# Designing a minibinder for a SLATT domain-containing protein

The target is a SLATT domain-containing protein.

Target sequence: MTQETQGSSGYSPEAWALHWDIMVSALYHQKRERFLDGIDRFAQCVGVLGGAAAFSQILGNVRFGWIPAGIVAIVSSLTLCYGPGAKARKHSELARDFKRLHADITLAGKLIPGDTLNKFKAAYLHLEAQEPAALRCLVRQCENELSEAFGHHGDIKLLSFWDRLWMNVVDLDPSRKGKKKAVAAKTEEVAG

Starting binder: SKKEKKIIKKGIKLLIMMFIYFTYYLPPDPDAPGYNGASPEEREAYLAAMIEEYIEFLELLAA

Modelled complex:
């Protein structure tokens, strides 16, 4: 008896790898969009609460109403200069394009001829060339979520608290701490 | 003045708390498998602390 399919739902390894990369990229850009929209919501919330505080204090003849107003002005100015809305729209467009590519390759079926697969690979690379620099901890989070969804729990590599705190802001290497512990364990075993 | 410094310090603390809320406690989804961030109980406790800080800020402005 021979098995006619193995592993990833009957896809070839090359086709599955491309499906995986497309799904990770789409999720990554969706999360980037959510975070950048979150900054806009933070600024709006500061504006509403700070404005309400300033207005209510002015009506009460309290002279410190300028302080909440000053805070609103500073936060609004910094948010405008940073431009999280424009950045969010870039990631929204990329997420949509990767989702469209994923739909196209799904429509092609599980048995994709090599020439057709190369067209999909080229399309993926064209989209990848438009990407800003990636945040590696956020990519790892996306991979973990997809691995969990597909039942591949052995591939999940948890992020530290520090990595999760900053994964949407700065590029950190998620794997650096594990190497230190493994080396220490080997040194202890040899000495014993 | 001394009171002005105190109000400014309170406002900055509140801003930092709000920024942490929107950047750590909301995104990404902390309940997703493979995620080891704040629990729903921790998120709710943090939100309650932010609300209390805002009320204290308003009280300090009014005093």
């Amino acid at each position: 008896m021979t098995q006619e399919t193995q592993g990833s739902s009957g896809y070839s390894p090359e086709a599955w790898a491309l499906h995986w990369d497309i799904m990770v990229s789409a999720l990554y850009h969706q999360k980037r969009e959510r975070f950048l929209d979150g900054i806009d919501r933070f600024a709006q919330c500061v504006g509403v609460l700070g404005g309400a505080a300033a207005f209510s204090q002015i009506l009460g003849n309290v002279r410190f109403g300028w302080i909440p107003a000053g805070i609103v002005a500073i936060v609004s100015s910094l948010t405008l200069c940073y431009g999280p809305g424009a950045k969010a729209r870039k990631h929204s467009e990329l997420a949509r394009d990767f989702k469209r590519l994923h739909a196209d390759i799904t429509l092609a079926g599980k048995l994709i001829p090599g020439d057709t697969l190369n067209k999909f690979k080229a399309a993926y690379l064209h989209l990848e060339a438009q990407e800003p620099a990636a945040l590696r901890c956020l990519v790892r989070q996306c991979e973990n979520e997809l691995s969990e969804a597909f039942g591949h729990h052995g591939d999940i590599k948890l992020l530290s608290f520090w990595d999760r705190l900053w994964m949407n802001v700065v590029d950190l290497d998620p794997s650096r701490k594990g190497k230190k512990k493994a080396v220490a364990a080997k040194t202890e075993e040899v000495a014993g | 003045s001394k009171k002005e410094k105190k109000i400014i310090k309170k406002g900055i603390k509140l801003l930092i708390m709000m920024f942490i809320y929107f950047t750590y406690y909301l995104p990404p989804d902390p309940d997703a498998p493979g995620y080891n961030g704040a629990s729903p109980e921790e998120r709710e406790a943090y939100l309650a602390a932010m609300i209390e800080e805002y009320i204290e800020f308003l009280e300090l402005l009014a005093a």

All structures and outcomes here are computed predictions, unverified by experiment.

## Helix 1 and helix 2 near target F64

Does E4D compromise binding relative to the starting design? Yes, severely, the prediction says. Binder E4, in helix 1, lies against target F64 and W66, and the mutant has no reliable pose. Aspartate keeps the charge but is one carbon shorter, so it may not reach those rings.

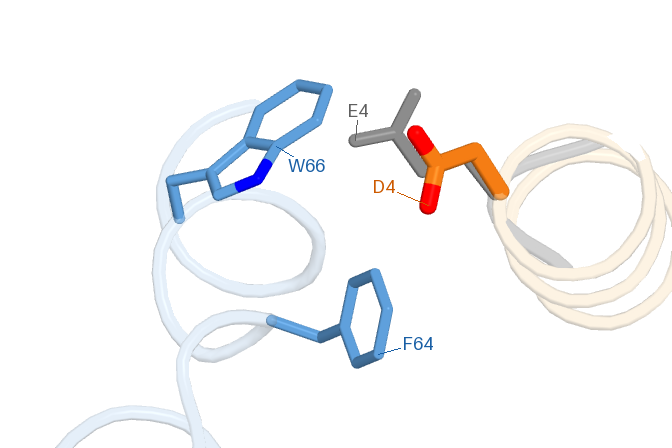
E4D overlaid on the earlier pose near target F64 and W66, with the old side chain gray, the new one orange and target residues blue. The close-ups each come from a single predicted structure, whose polar contacts are dashed; the description keeps to bonds found in a majority of the models.

Is the L61F design a better binder than the running best, still the starting design? No, it is predicted to be far poorer. Binder L61, in helix 2, nestles against target Q57, F64 and P68. Phenylalanine leaves the complex without a dependable pose, perhaps because its rigid ring crowds this spot.

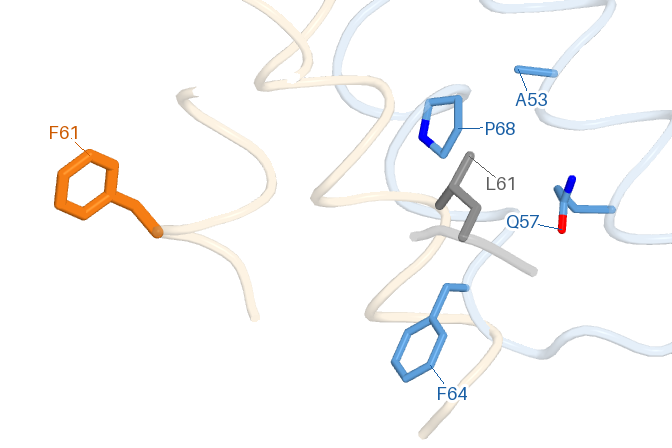
L61F overlaid on the earlier pose, with target A53, Q57, F64 and P68.

Should L61S be carried forward? Yes, it is predicted to boost binding and becomes the running best. The small, polar serine gives up leucine's packing and only grazes target Q57, V62 and F64, while the binder shifts position. Less bulk may allow a better fit elsewhere, though the contacts do not establish this.

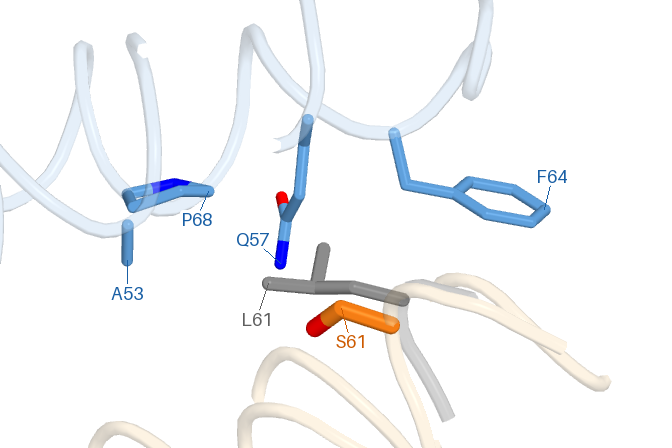
L61S with target A53, Q57, F64 and P68.

## The connecting loop and helix 2

How would you describe the impact of G37R on binding? Negligible, most likely, so G37 stays. This binder loop glycine has no stable target contact. Arginine forms a salt bridge with target E148, and binder D29 gains another with target R34. Such pairs may only repay the cost of shedding water and ordering flexible side chains.

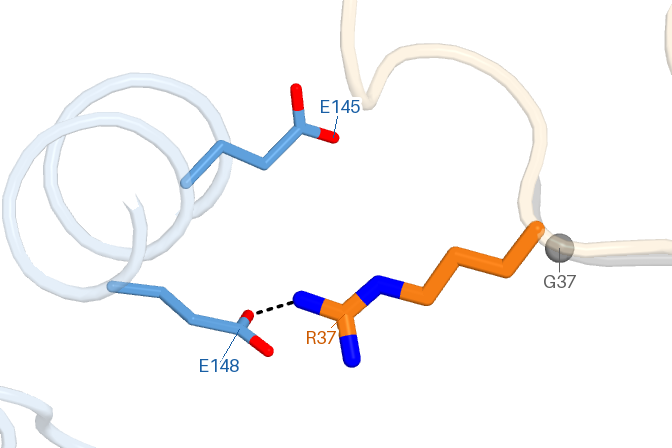
G37R with target E145 and E148.

Which direction does binding move with Y35L, N36G and S61L together? Upward, in the prediction, making this the running best. In the binder's loop, L35 rests on target F35, whereas tyrosine had no lasting contact. Position 36 makes no consistent contact in the running best before or after the change. The restored L61 packs against target F64 and P68. Both leucines offer nonpolar surface to nonpolar partners, but no single mutation can take the credit.

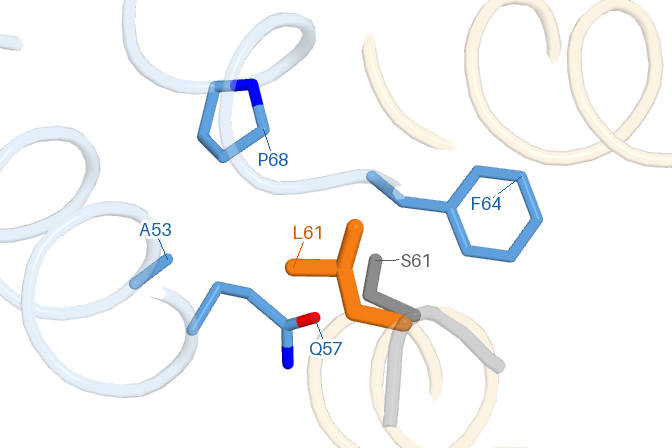
S61L with target A53, Q57, F64 and P68.

Up, down or flat: how does Y46Q affect binding? Sharply down, as modelled. Binder Y46, in helix 2, has no regular contact with the target, yet glutamine leaves no credible pose. Interface contacts cannot explain this; the ring may support the binder's own fold.

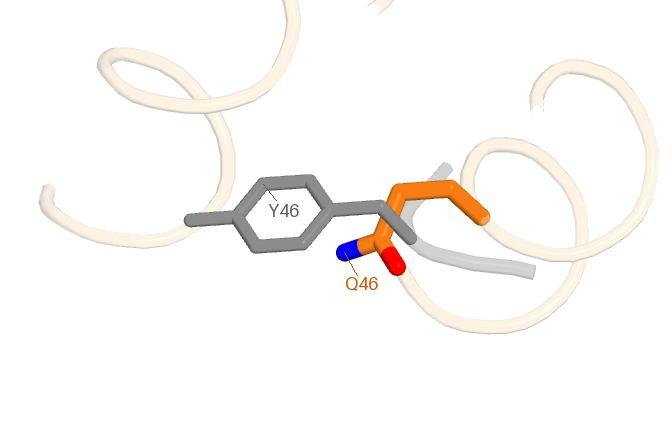
Y46Q, with no target residue close enough to draw.

## Helix 1 near target W66

Does E4K compromise binding relative to the running best? Yes, the predicted loss is large. Binder E4 now touches target F64, W66 and I67, and with lysine no trustworthy pose emerges. Lysine is long enough but reverses the charge in a lysine-rich stretch of the binder. Together with E4D, this suggests that both reach and charge matter.

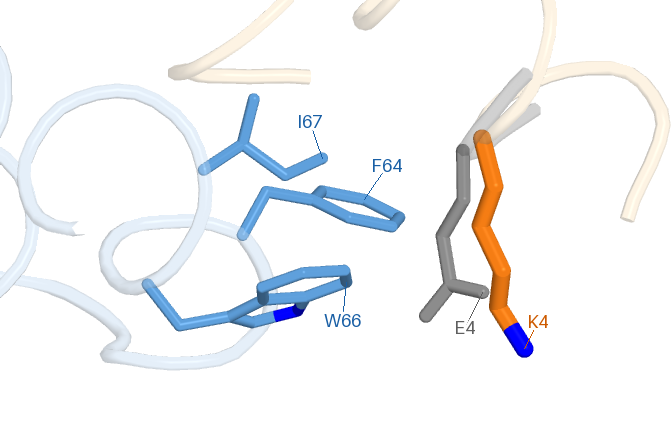
E4K overlaid on the earlier pose, with target F64, W66 and I67.

## The connecting loop

Is the P27A design a better binder than the running best? No, they are predicted to be on par, and P27 stays. Neither residue holds a contact with the target from this loop position. Elsewhere, binder L35 gains packing on target N144 and E145, while binder D29 approaches the like-charged E145. These changes may cancel.

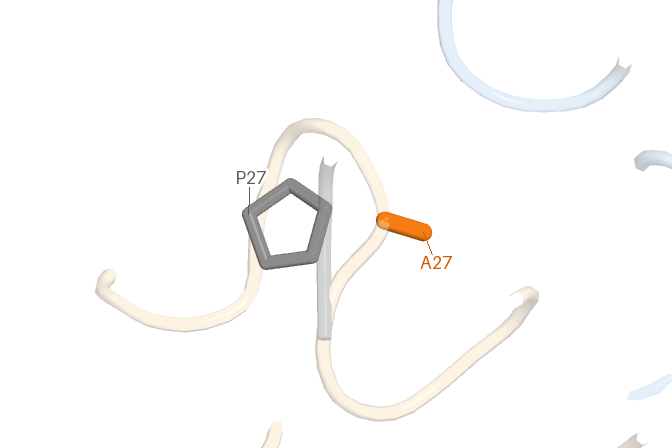
P27A, with the old binder overlaid on the new pose and no target residue close enough to draw.

Should P27Y be carried forward? No, it is predicted to undermine binding badly. There is no persistent proline contact to lose, yet the tyrosine design finds no convincing pose. Since alanine is tolerated, the large ring is a likelier problem than the loss of proline's rigidity.

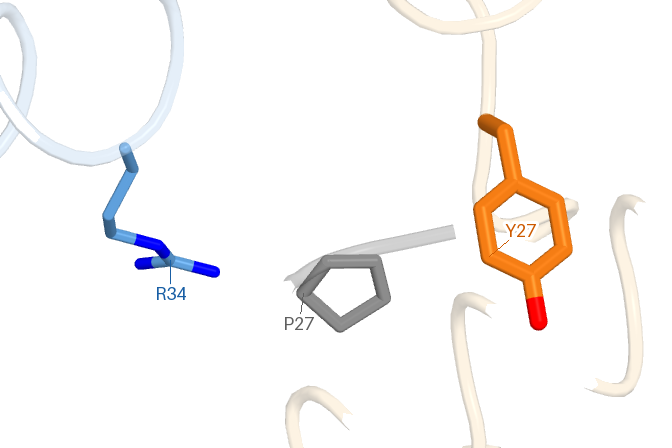
P27Y overlaid on the earlier pose, with target R34.

What is the impact of L35A on binding? Strongly negative, most likely. Binder L35 leans on target F35, and trimming it to a methyl group leaves the pose uncertain. Earlier designs manage with tyrosine here, so the loop may need a sizeable side chain, whether for its own shape or to reach the target.

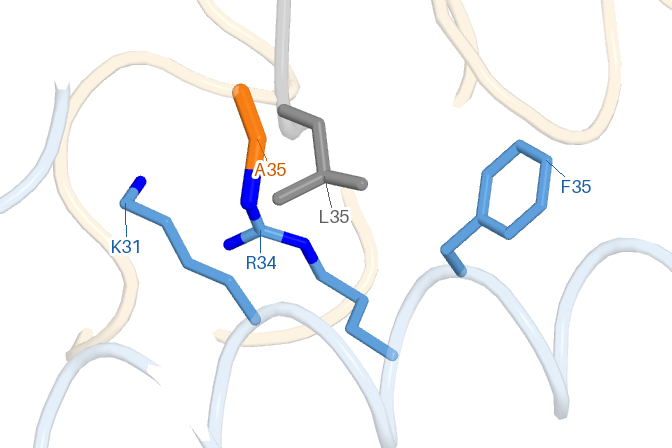
L35A with target K31, R34 and F35.

Which way does binding move with A38P? Upward, by prediction, and this becomes the running best. Neither residue engages the target, but other parts of the binder's loop rearrange. D31 gains salt bridges with target K31 and R34, and D29 gains a backbone hydrogen bond to R34, while P28 loses its packing there. Proline restricts the backbone and may hold the acidic stretch toward these positive charges.

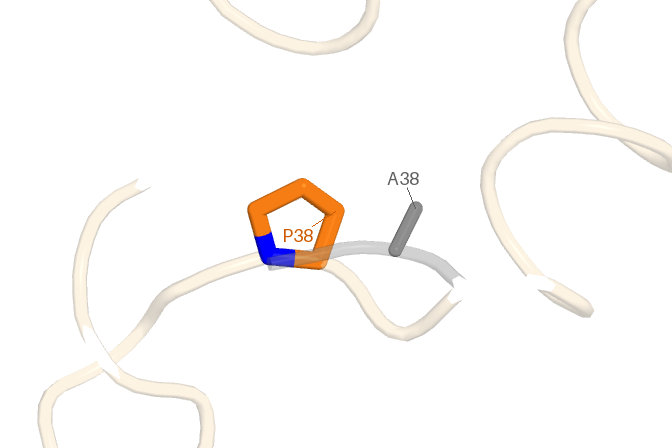
A38P, with no target residue close enough to draw.

## Helix 1 and the loop

Up, down or flat: how do M17D and S39T together affect binding? Up, as computed, and both join the running best. Binder positions 17, in helix 1, and 39, in the loop, have no sustained target contact before or after. One swaps a nonpolar side chain for an acid, and the other adds a methyl group. The contacts neither explain the gain nor show which mutation supplies it.

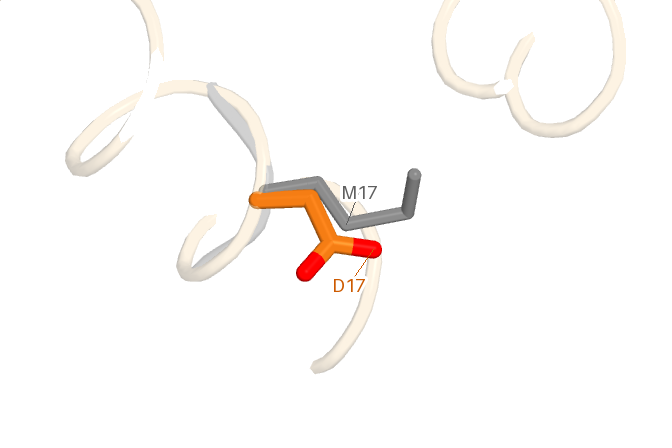
M17D, with no target residue close enough to draw.

Does D31E compromise binding relative to the running best? Yes, it is predicted to weaken it, so D31 stays. This binder loop aspartate forms salt bridges with target K31 and R34, and touches Q141 near the like-charged E145. Glutamate remains beside Q141 and E145 and adds a hydrogen bond to Q141, but trades both bridges for one with target R164.

The binder's loop also loses backbone hydrogen bonds to target R34, Q141 and E145, gaining others to R164. The extra carbon seems to draw the loop into a less favorable arrangement.

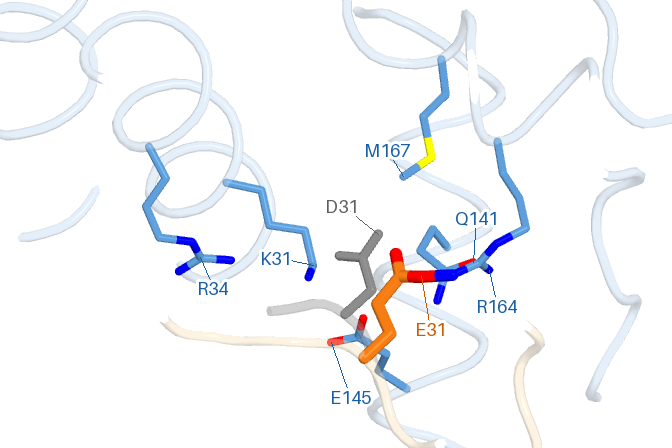
D31E with target K31, R34, Q141, E145, R164 and M167.

Is the design with I7M and F22V a better binder than the running best? No, it is predicted to be much poorer. Both sit in binder helix 1. M7 keeps isoleucine's partners, target F64 and I67. F22 lies across target R41, F42 and C45, whereas the smaller valine meets target F35 and F42.

The binder shifts, gaining contacts with target W166, V169 and F42, but binder I8 leaves target I67, and binder L15 leaves target F42 and V46. Losing the broad ring could unseat the helix, although neither mutation is tested alone.

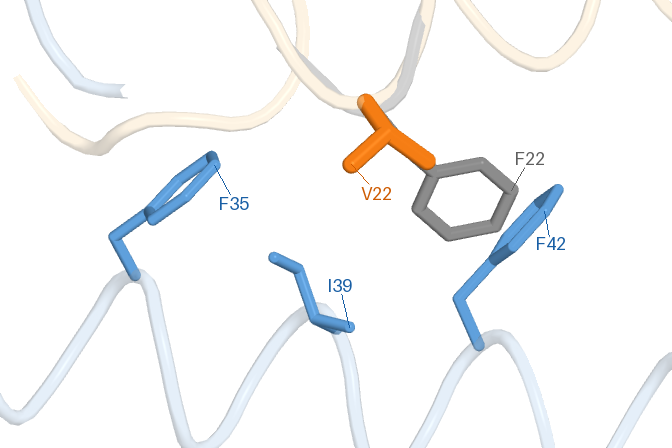
F22V, with the old binder overlaid on the new pose, near target F35, I39 and F42.

Should E4I and P28D be carried forward together? No, they are predicted to undermine binding. In binder helix 1, I4 keeps contact with target F64 and W66 but loses I67. In the loop, neither P28 nor D28 settles against the target.

Binder L61 gains packing on target Q57, while the loop gives up contacts with target Q141 and E145 for backbone hydrogen bonds to R164. That resembles the D31E rearrangement and may contribute to the loss, but the two mutations cannot be separated.

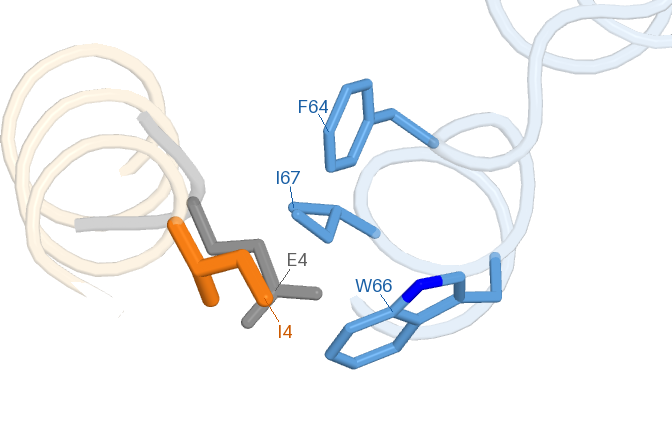
E4I with target F64, W66 and I67.

## What this target wants

The best design overall carries M17D, Y35L, N36G, A38P and S39T, with L61 restored. Its interface is modelled with confidence, and it is predicted to bind far better than the start.

Final binder: SKKEKKIIKKGIKLLIDMFIYFTYYLPPDPDAPGLGGPTPEEREAYLAAMIEEYIEFLELLAA

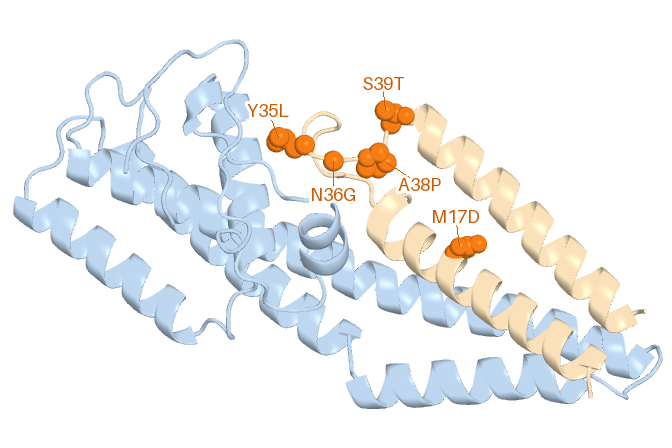
The final complex, with the target pale blue, the binder pale orange and side chains that differ from the start as orange spheres.

The predictions favor a largely nonpolar face on binder helix 1. I7 and I8 cover target I67, while L15, M18, F19 and F22 gather around target F42, with T23 nearby on target F35. Binder K3 and E4 lie against target F64, and glutamate is preferred to aspartate or lysine at position 4.

On helix 2, binder Y54 hydrogen-bonds to the backbone of target L49, while binder F57, L58 and L61 supply nonpolar packing on target P68, A53 and F64. Position 61 accepts leucine or serine, but phenylalanine is disfavored.

In the loop, the predictions favor the short acid D31 facing target K31 and R34, proline at 38, and leucine at 35, which ends up against target N144, E145 and E148. They argue against tyrosine at 27, alanine at 35, glutamine at 46 and the I7M and F22V pair. They also caution against mutations that swing the loop toward target R164 at the expense of Q141 and E145.